User: The target is a DUF5076 domain-containing protein from an unclassified Mesorhizobium.

Target sequence: MRPTSRSWRCPMSAKSSRQSKPSRTGVNKMSRELEVPAMVVESSEFNEILRVWIGSDAVVTMQDLFGPNAHNWGMVLADIGMHIARMRLEQDGIPEIETLQALEEGYRGRMSEQFNIQHRSLTGRN

Starting minibinder: MARTDPIVEPARSDEYRGRPYDIYFIPIFRVSDDGEPDEDDILFIIRVAVTRDGGRTQLTFVHRRISLAEARARADEYVAEGERIARSAIDRDA

This is the structural model for those sequences.
């Protein structure tokens, strides 16, 4: 088991290029997507704003429905963090404070990396 | 220069079935306390931006741990990967 830490590390360059089916692969066939709750399926008022998959690569799909108020994104992130802390308490007995501290450290560490980013164009032959 | 650069040119801008899409490459370096970036192990992000039906923008980010040299050497393959992502999203809208 590899701890899929928030570091976004791909465990290894597992190059088993999977057999692609003729379909577009927008839909998994053997992978385990989280099911959409019935109340969301039955109502057009819900919007999906974020999906995350972790594997050899990490993939994130999102749409911004909050417009100019990024504060709302911050509240969503905090709510997810609180749910993570509760889940770890309930499943593994880990104190919520410990999880919240680890989440803060991971978030702050990743943001520090981004402030040190040297942005560049990667125009190989292009 | 010490800050995030404000302007990024896409690696590819094109359209498919009348819908525009953009593909960006975002390399993120691990940097030690003395500011030396590690070019042998970067977090390479392919960012795909697609305008969906109804005018909303969908963003897809693929995070890959590779070297800067590998990212540069395979840039065309990563553009093609991003285009497949964009076109699949546009096809799903249909």

All structures and binding outcomes here are computer predictions, not measurements.

Can F29H/L59F be regarded as beneficial? The binder's F29 grazes the target's Q118 and R120, and its L59 forms a backbone hydrogen bond with target M62.

Reply: No, it is predicted to be inconsequential, so the starting design remains the parent sequence. The mutant has no reliable pose from which to read contacts.

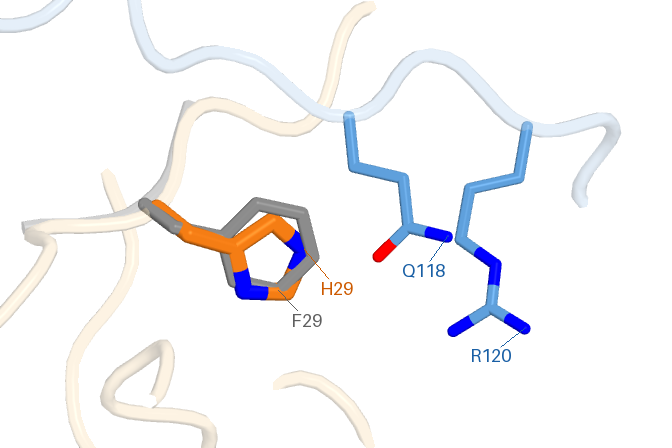
F29H overlaid on the earlier pose near target Q118 and R120, with the old side chain gray, the new one orange and target residues blue. Each close-up shows one of several predicted models, with close polar atoms joined by dashes; the text counts only contacts that most of the models share.

User: Sort I28W into stronger binder, weaker binder or no change. I28, in the binder's second strand, packs against target I117.

Reply: No predicted change. In a shifted pose, tryptophan touches target E113, Q114 and I117 and hydrogen-bonds to E113's backbone, without net benefit.

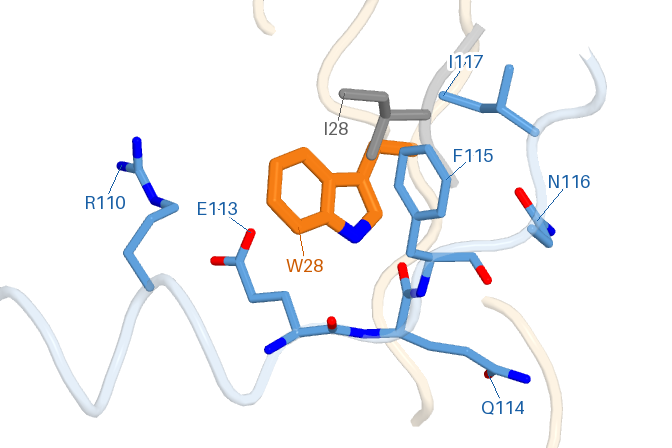
I28W beside target E113, Q114 and I117.

User: Does D5L/R56F/A71I gain or lose affinity? Binder R56 hydrogen-bonds to target N47 and rests on L65, A71 brushes target L122, and D5 has no stable contact.

Reply: It loses predicted affinity and is dropped. Phenylalanine cannot make arginine's hydrogen bond, but with three substitutions and an uncertain pose, the cause stays open.

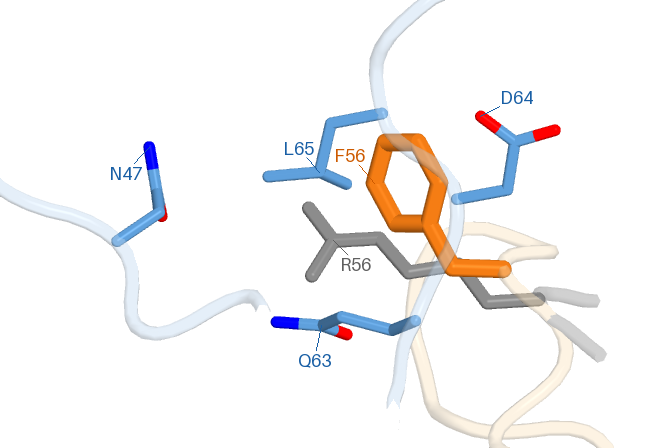
R56F near target N47, Q63, D64 and L65.

User: Would F25L/P27L/R92Q compromise the binder's hold? F25 packs against target L122, P27 skims target I117, R120 and L122, and R92 lies near the like-charged target R51.

Reply: Unlikely; the modelled hold tightens, and this becomes the parent sequence. The pose shifts, with binder L25 and L27 forming backbone hydrogen bonds to target L122 and R120 respectively, and both packing against L122. Proline lacks a backbone NH, so replacing it plausibly lets the strands pair. Q92 also removes a possible repulsion, and no substitution can take sole credit.

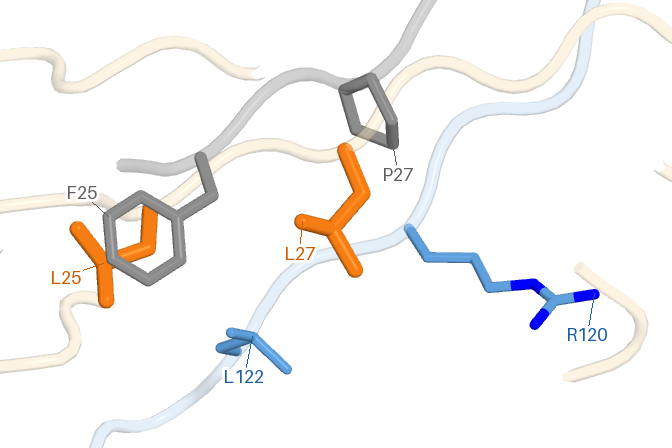
F25L and P27L beside target R120 and L122.

User: Does E39D/R72D improve binding? Binder E39 lightly touches target R120, and R72, in the helix, grazes target L122.

Reply: No, predicted binding stays about the same. D39 has no stable contact, while D72 forms a salt bridge with target R120. However, binder L25's backbone bond moves from L122 to R120, and L27's is lost. The altered pairing may cancel the electrostatic gain.

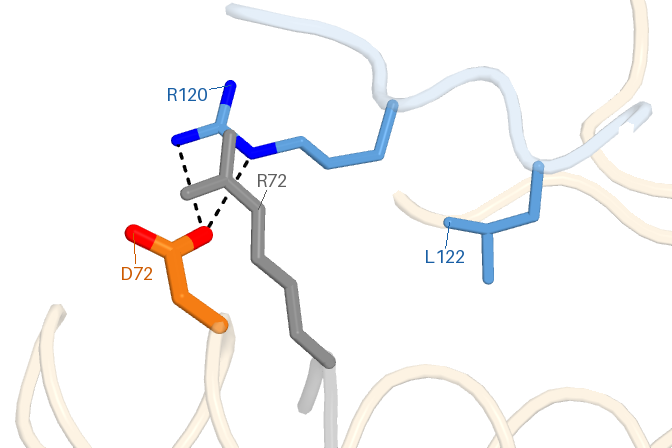
R72D near target R120 and L122.

User: Is I28A beneficial? Binder I28 now packs against target I117 and H119.

Reply: Yes, it is predicted to be beneficial and joins the parent sequence. Alanine only brushes target I117, Q118 and H119, and binder F29 and V31 lose some packing, so contacts don't explain the gain. A small side chain may let the paired strands settle, although tryptophan does no harm in the earlier background.

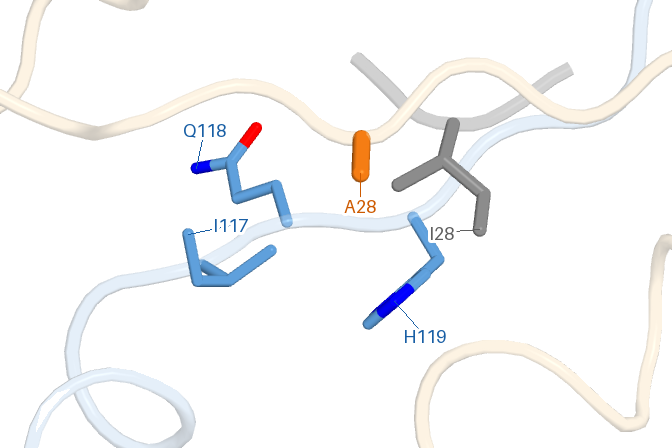
I28A beside target I117, Q118 and H119.

User: Is F29M/L59F stronger, weaker or unchanged? Binder F29 has a backbone bond to target Q118 and packs against R120; L59 has its backbone bond to target M62.

Reply: Unchanged, by prediction. M29 keeps both contacts, and F59 keeps its bond while adding packing on M62. Backbone pairing probably matters more here than side-chain identity.

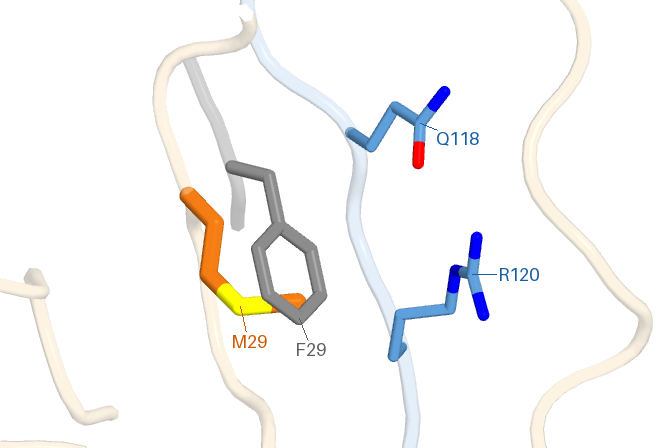
F29M beside target Q118 and R120.

User: Does L59V gain or lose affinity? L59, in the binder's fourth strand, contacts target M62 through its backbone.

Reply: Neither; computed affinity is conserved. Valine suits strands and retains the same bond.

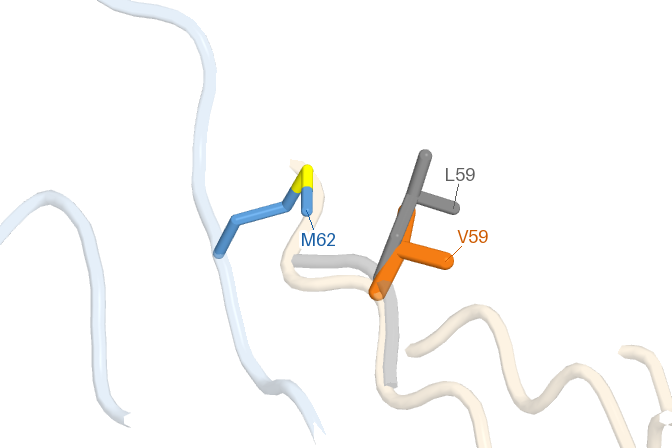
L59V beside target M62.

User: Would E15T compromise the hold? E15, in the binder's first strand, has no lasting target contact.

Reply: Unlikely; the hold is expected to stay the same. Threonine makes no lasting contact either.

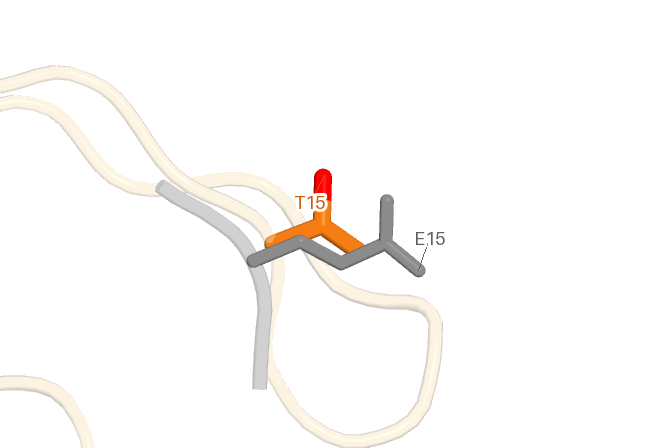
E15T, with no target residue close enough to draw.

User: Does L59V/R72E bind better? Binder L59 pairs with target M62, and R72 grazes target L122.

Reply: No, modelled binding is about the same. Both contacts persist, and binder A75 gains packing on L122. Neither acidic replacement at 72 brings a predicted gain, suggesting that charge there matters little.

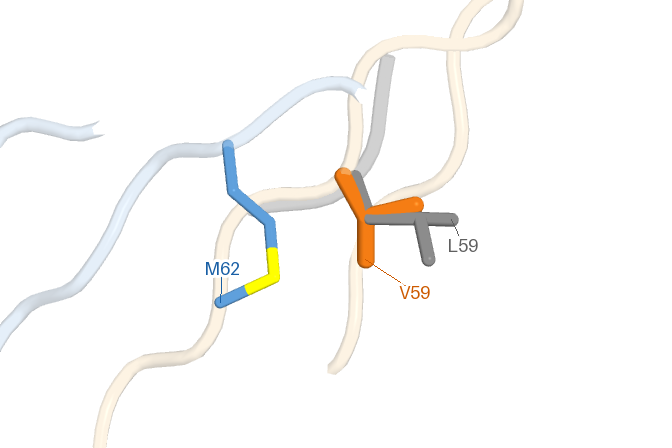
L59V next to target M62.

User: Can L25I/V31T/A75Q be regarded as beneficial? Binder L25 pairs with and packs against target L122. V31 has a backbone bond to target N116 and packs against Q118, while A75 brushes L122.

Reply: No, it is predicted to be detrimental and is dropped. T31 hydrogen-bonds to target N116 and Q75 packs against L122, but I25 merely grazes R120. Binder L27 loses its backbone bond to R120, and F29's moves from Q118 to N116. The strand appears to slip out of register, which probably explains the loss, though the responsible substitution is unclear.

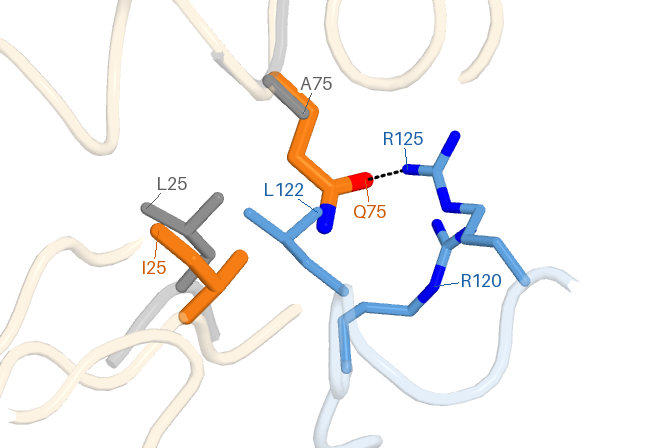
L25I and A75Q near target R120, L122 and R125, with the old binder overlaid on the new pose.

User: Sort R12L/R56S/A71S into stronger, weaker or no change. Binder R12 grazes target N126, R56 packs against target Q63, and A71 skims target L122.

Reply: No predicted change. L12 loses its faint contact, S71 keeps its own, and binder S56 and R52 both hydrogen-bond to target Q63. Arginine thus seems dispensable at 56 when another polar residue replaces it.

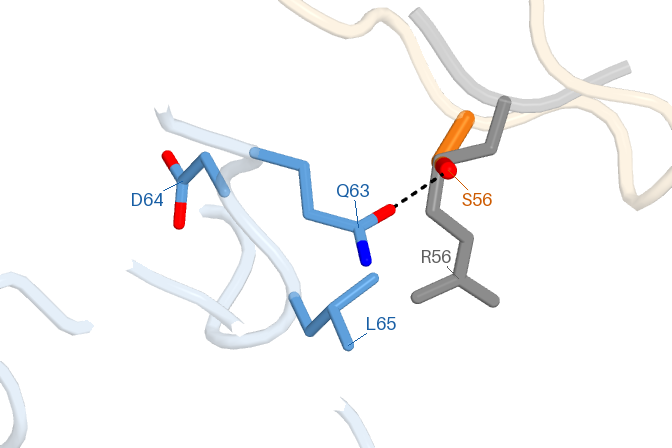
R56S near target Q63, D64 and L65.

User: Does D34E/I66A gain or lose affinity? Neither D34, in a binder loop, nor I66, in its fourth strand, steadily touches the target.

Reply: It gains predicted affinity and becomes the parent sequence. Neither new residue makes a steady contact, though binder F29 regains packing on target Q118. The effect may be indirect, through the binder's own shape.

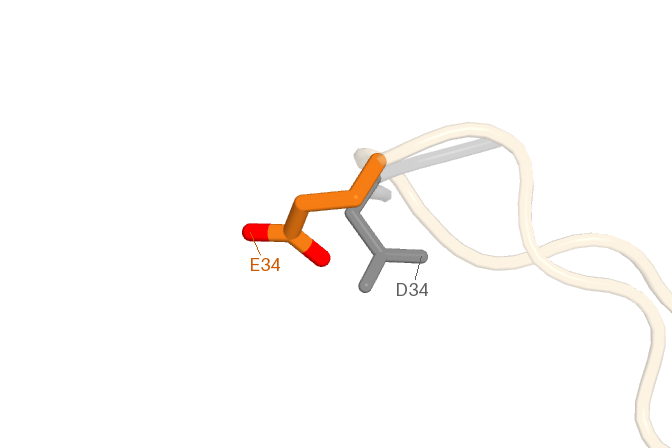
D34E with the old binder overlaid on the new pose and no target residue close enough to draw.

User: Would E81S compromise the hold? E81, in the binder's helix, sits near the like-charged target D57.

Reply: Yes, the modelled hold weakens, so E81 stays. Serine has no stable target contact, and binder H63 loses its packing on target A58. Removing a repulsion would ordinarily help, but serine favors helices less than glutamate and may unsettle the binder.

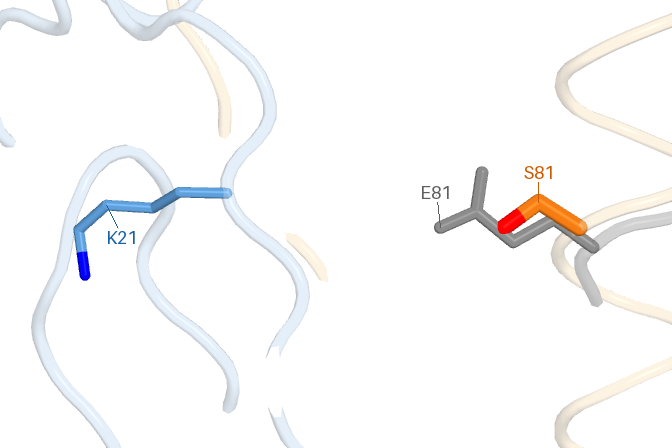
E81S with target K21.

User: Does S32Y improve binding? S32, in a binder loop, just touches target R6.

Reply: No, predicted binding is about the same. Tyrosine finds no steady partner. Binder F29 loses its packing on target Q118, suggesting that this contact is not decisive.

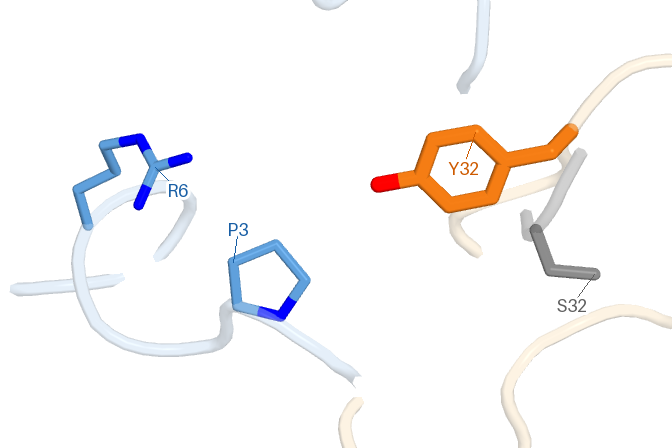
S32Y near target P3 and R6.

User: Is F44L/R47K/H63S beneficial? Binder F44 and R47, in the third strand, have no stable target contact. H63 pairs with target A58's backbone, makes a second hydrogen bond to it and packs against it.

Reply: Yes, it is predicted to be beneficial and becomes the parent sequence. S63 keeps only the backbone pairing, while L44 and K47 make no stable contact. Histidine's extra contacts appear dispensable, but the gain is unexplained and cannot be assigned to one substitution.

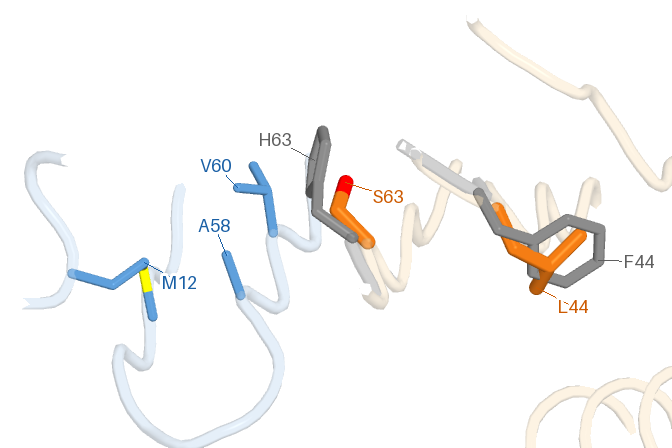
H63S and F44L with target M12, A58 and V60.

User: Is D53A/L59V stronger, weaker or unchanged? Binder D53, in a loop, has no lasting contact, and L59 pairs with target M62.

Reply: No change is predicted, so the parent sequence stands. A53 still has no lasting contact, and V59 again preserves the backbone bond.

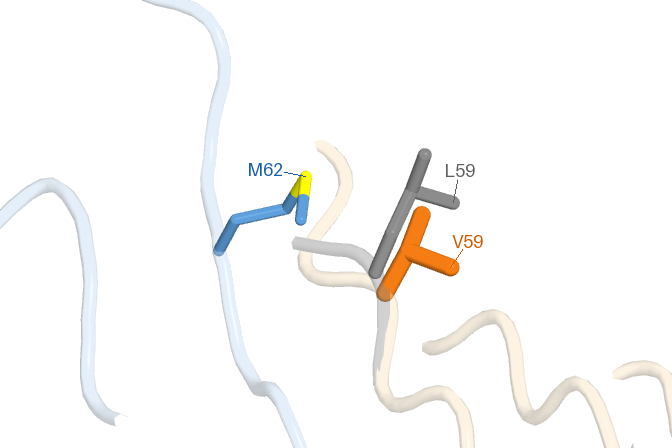
L59V alongside target M62.

User: Which design is best overall, and what does this target want?

Reply: The best carries F25L/P27L/I28A/D34E/F44L/R47K/H63S/I66A/R92Q. It is predicted to bind far better than the start, with a confidently modelled interface.

Final sequence: MARTDPIVEPARSDEYRGRPYDIYLILAFRVSDEGEPDEDDILLIIKVAVTRDGGRTQLTFVSRRASLAEARARADEYVAEGERIARSAIDQDA

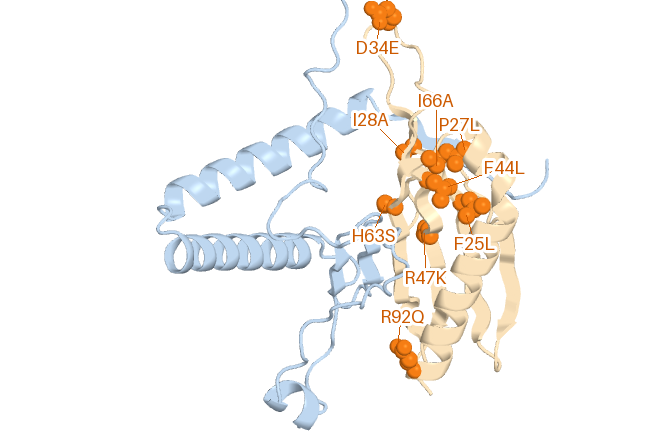
The final complex, with the target pale blue, the binder pale orange and side chains that differ from the start as orange spheres.

The predictions favor backbone pairing along two target strands. Binder L25, L27, F29 and V31 pair with target L122, R120, Q118 and N116 respectively. Binder L59, F61 and S63 pair with target M62, V60 and A58.

Around these bonds, the favored side chains are leucines at binder 25 and 27, covering target L122, and a small residue at 28. Position 29 accepts phenylalanine or methionine, 59 accepts leucine, valine or phenylalanine, and serine suffices at 63. Polar residues suit binder 56, near target Q63, and 60, which hydrogen-bonds to target T61. Binder R64 forms a salt bridge with target D57, though neither 60 nor 64 is varied here.

The predictions argue against proline at binder 27, substitutions that shift the strand register, and serine in place of E81. Extra contacts and tidier charge matching do not by themselves improve predicted binding.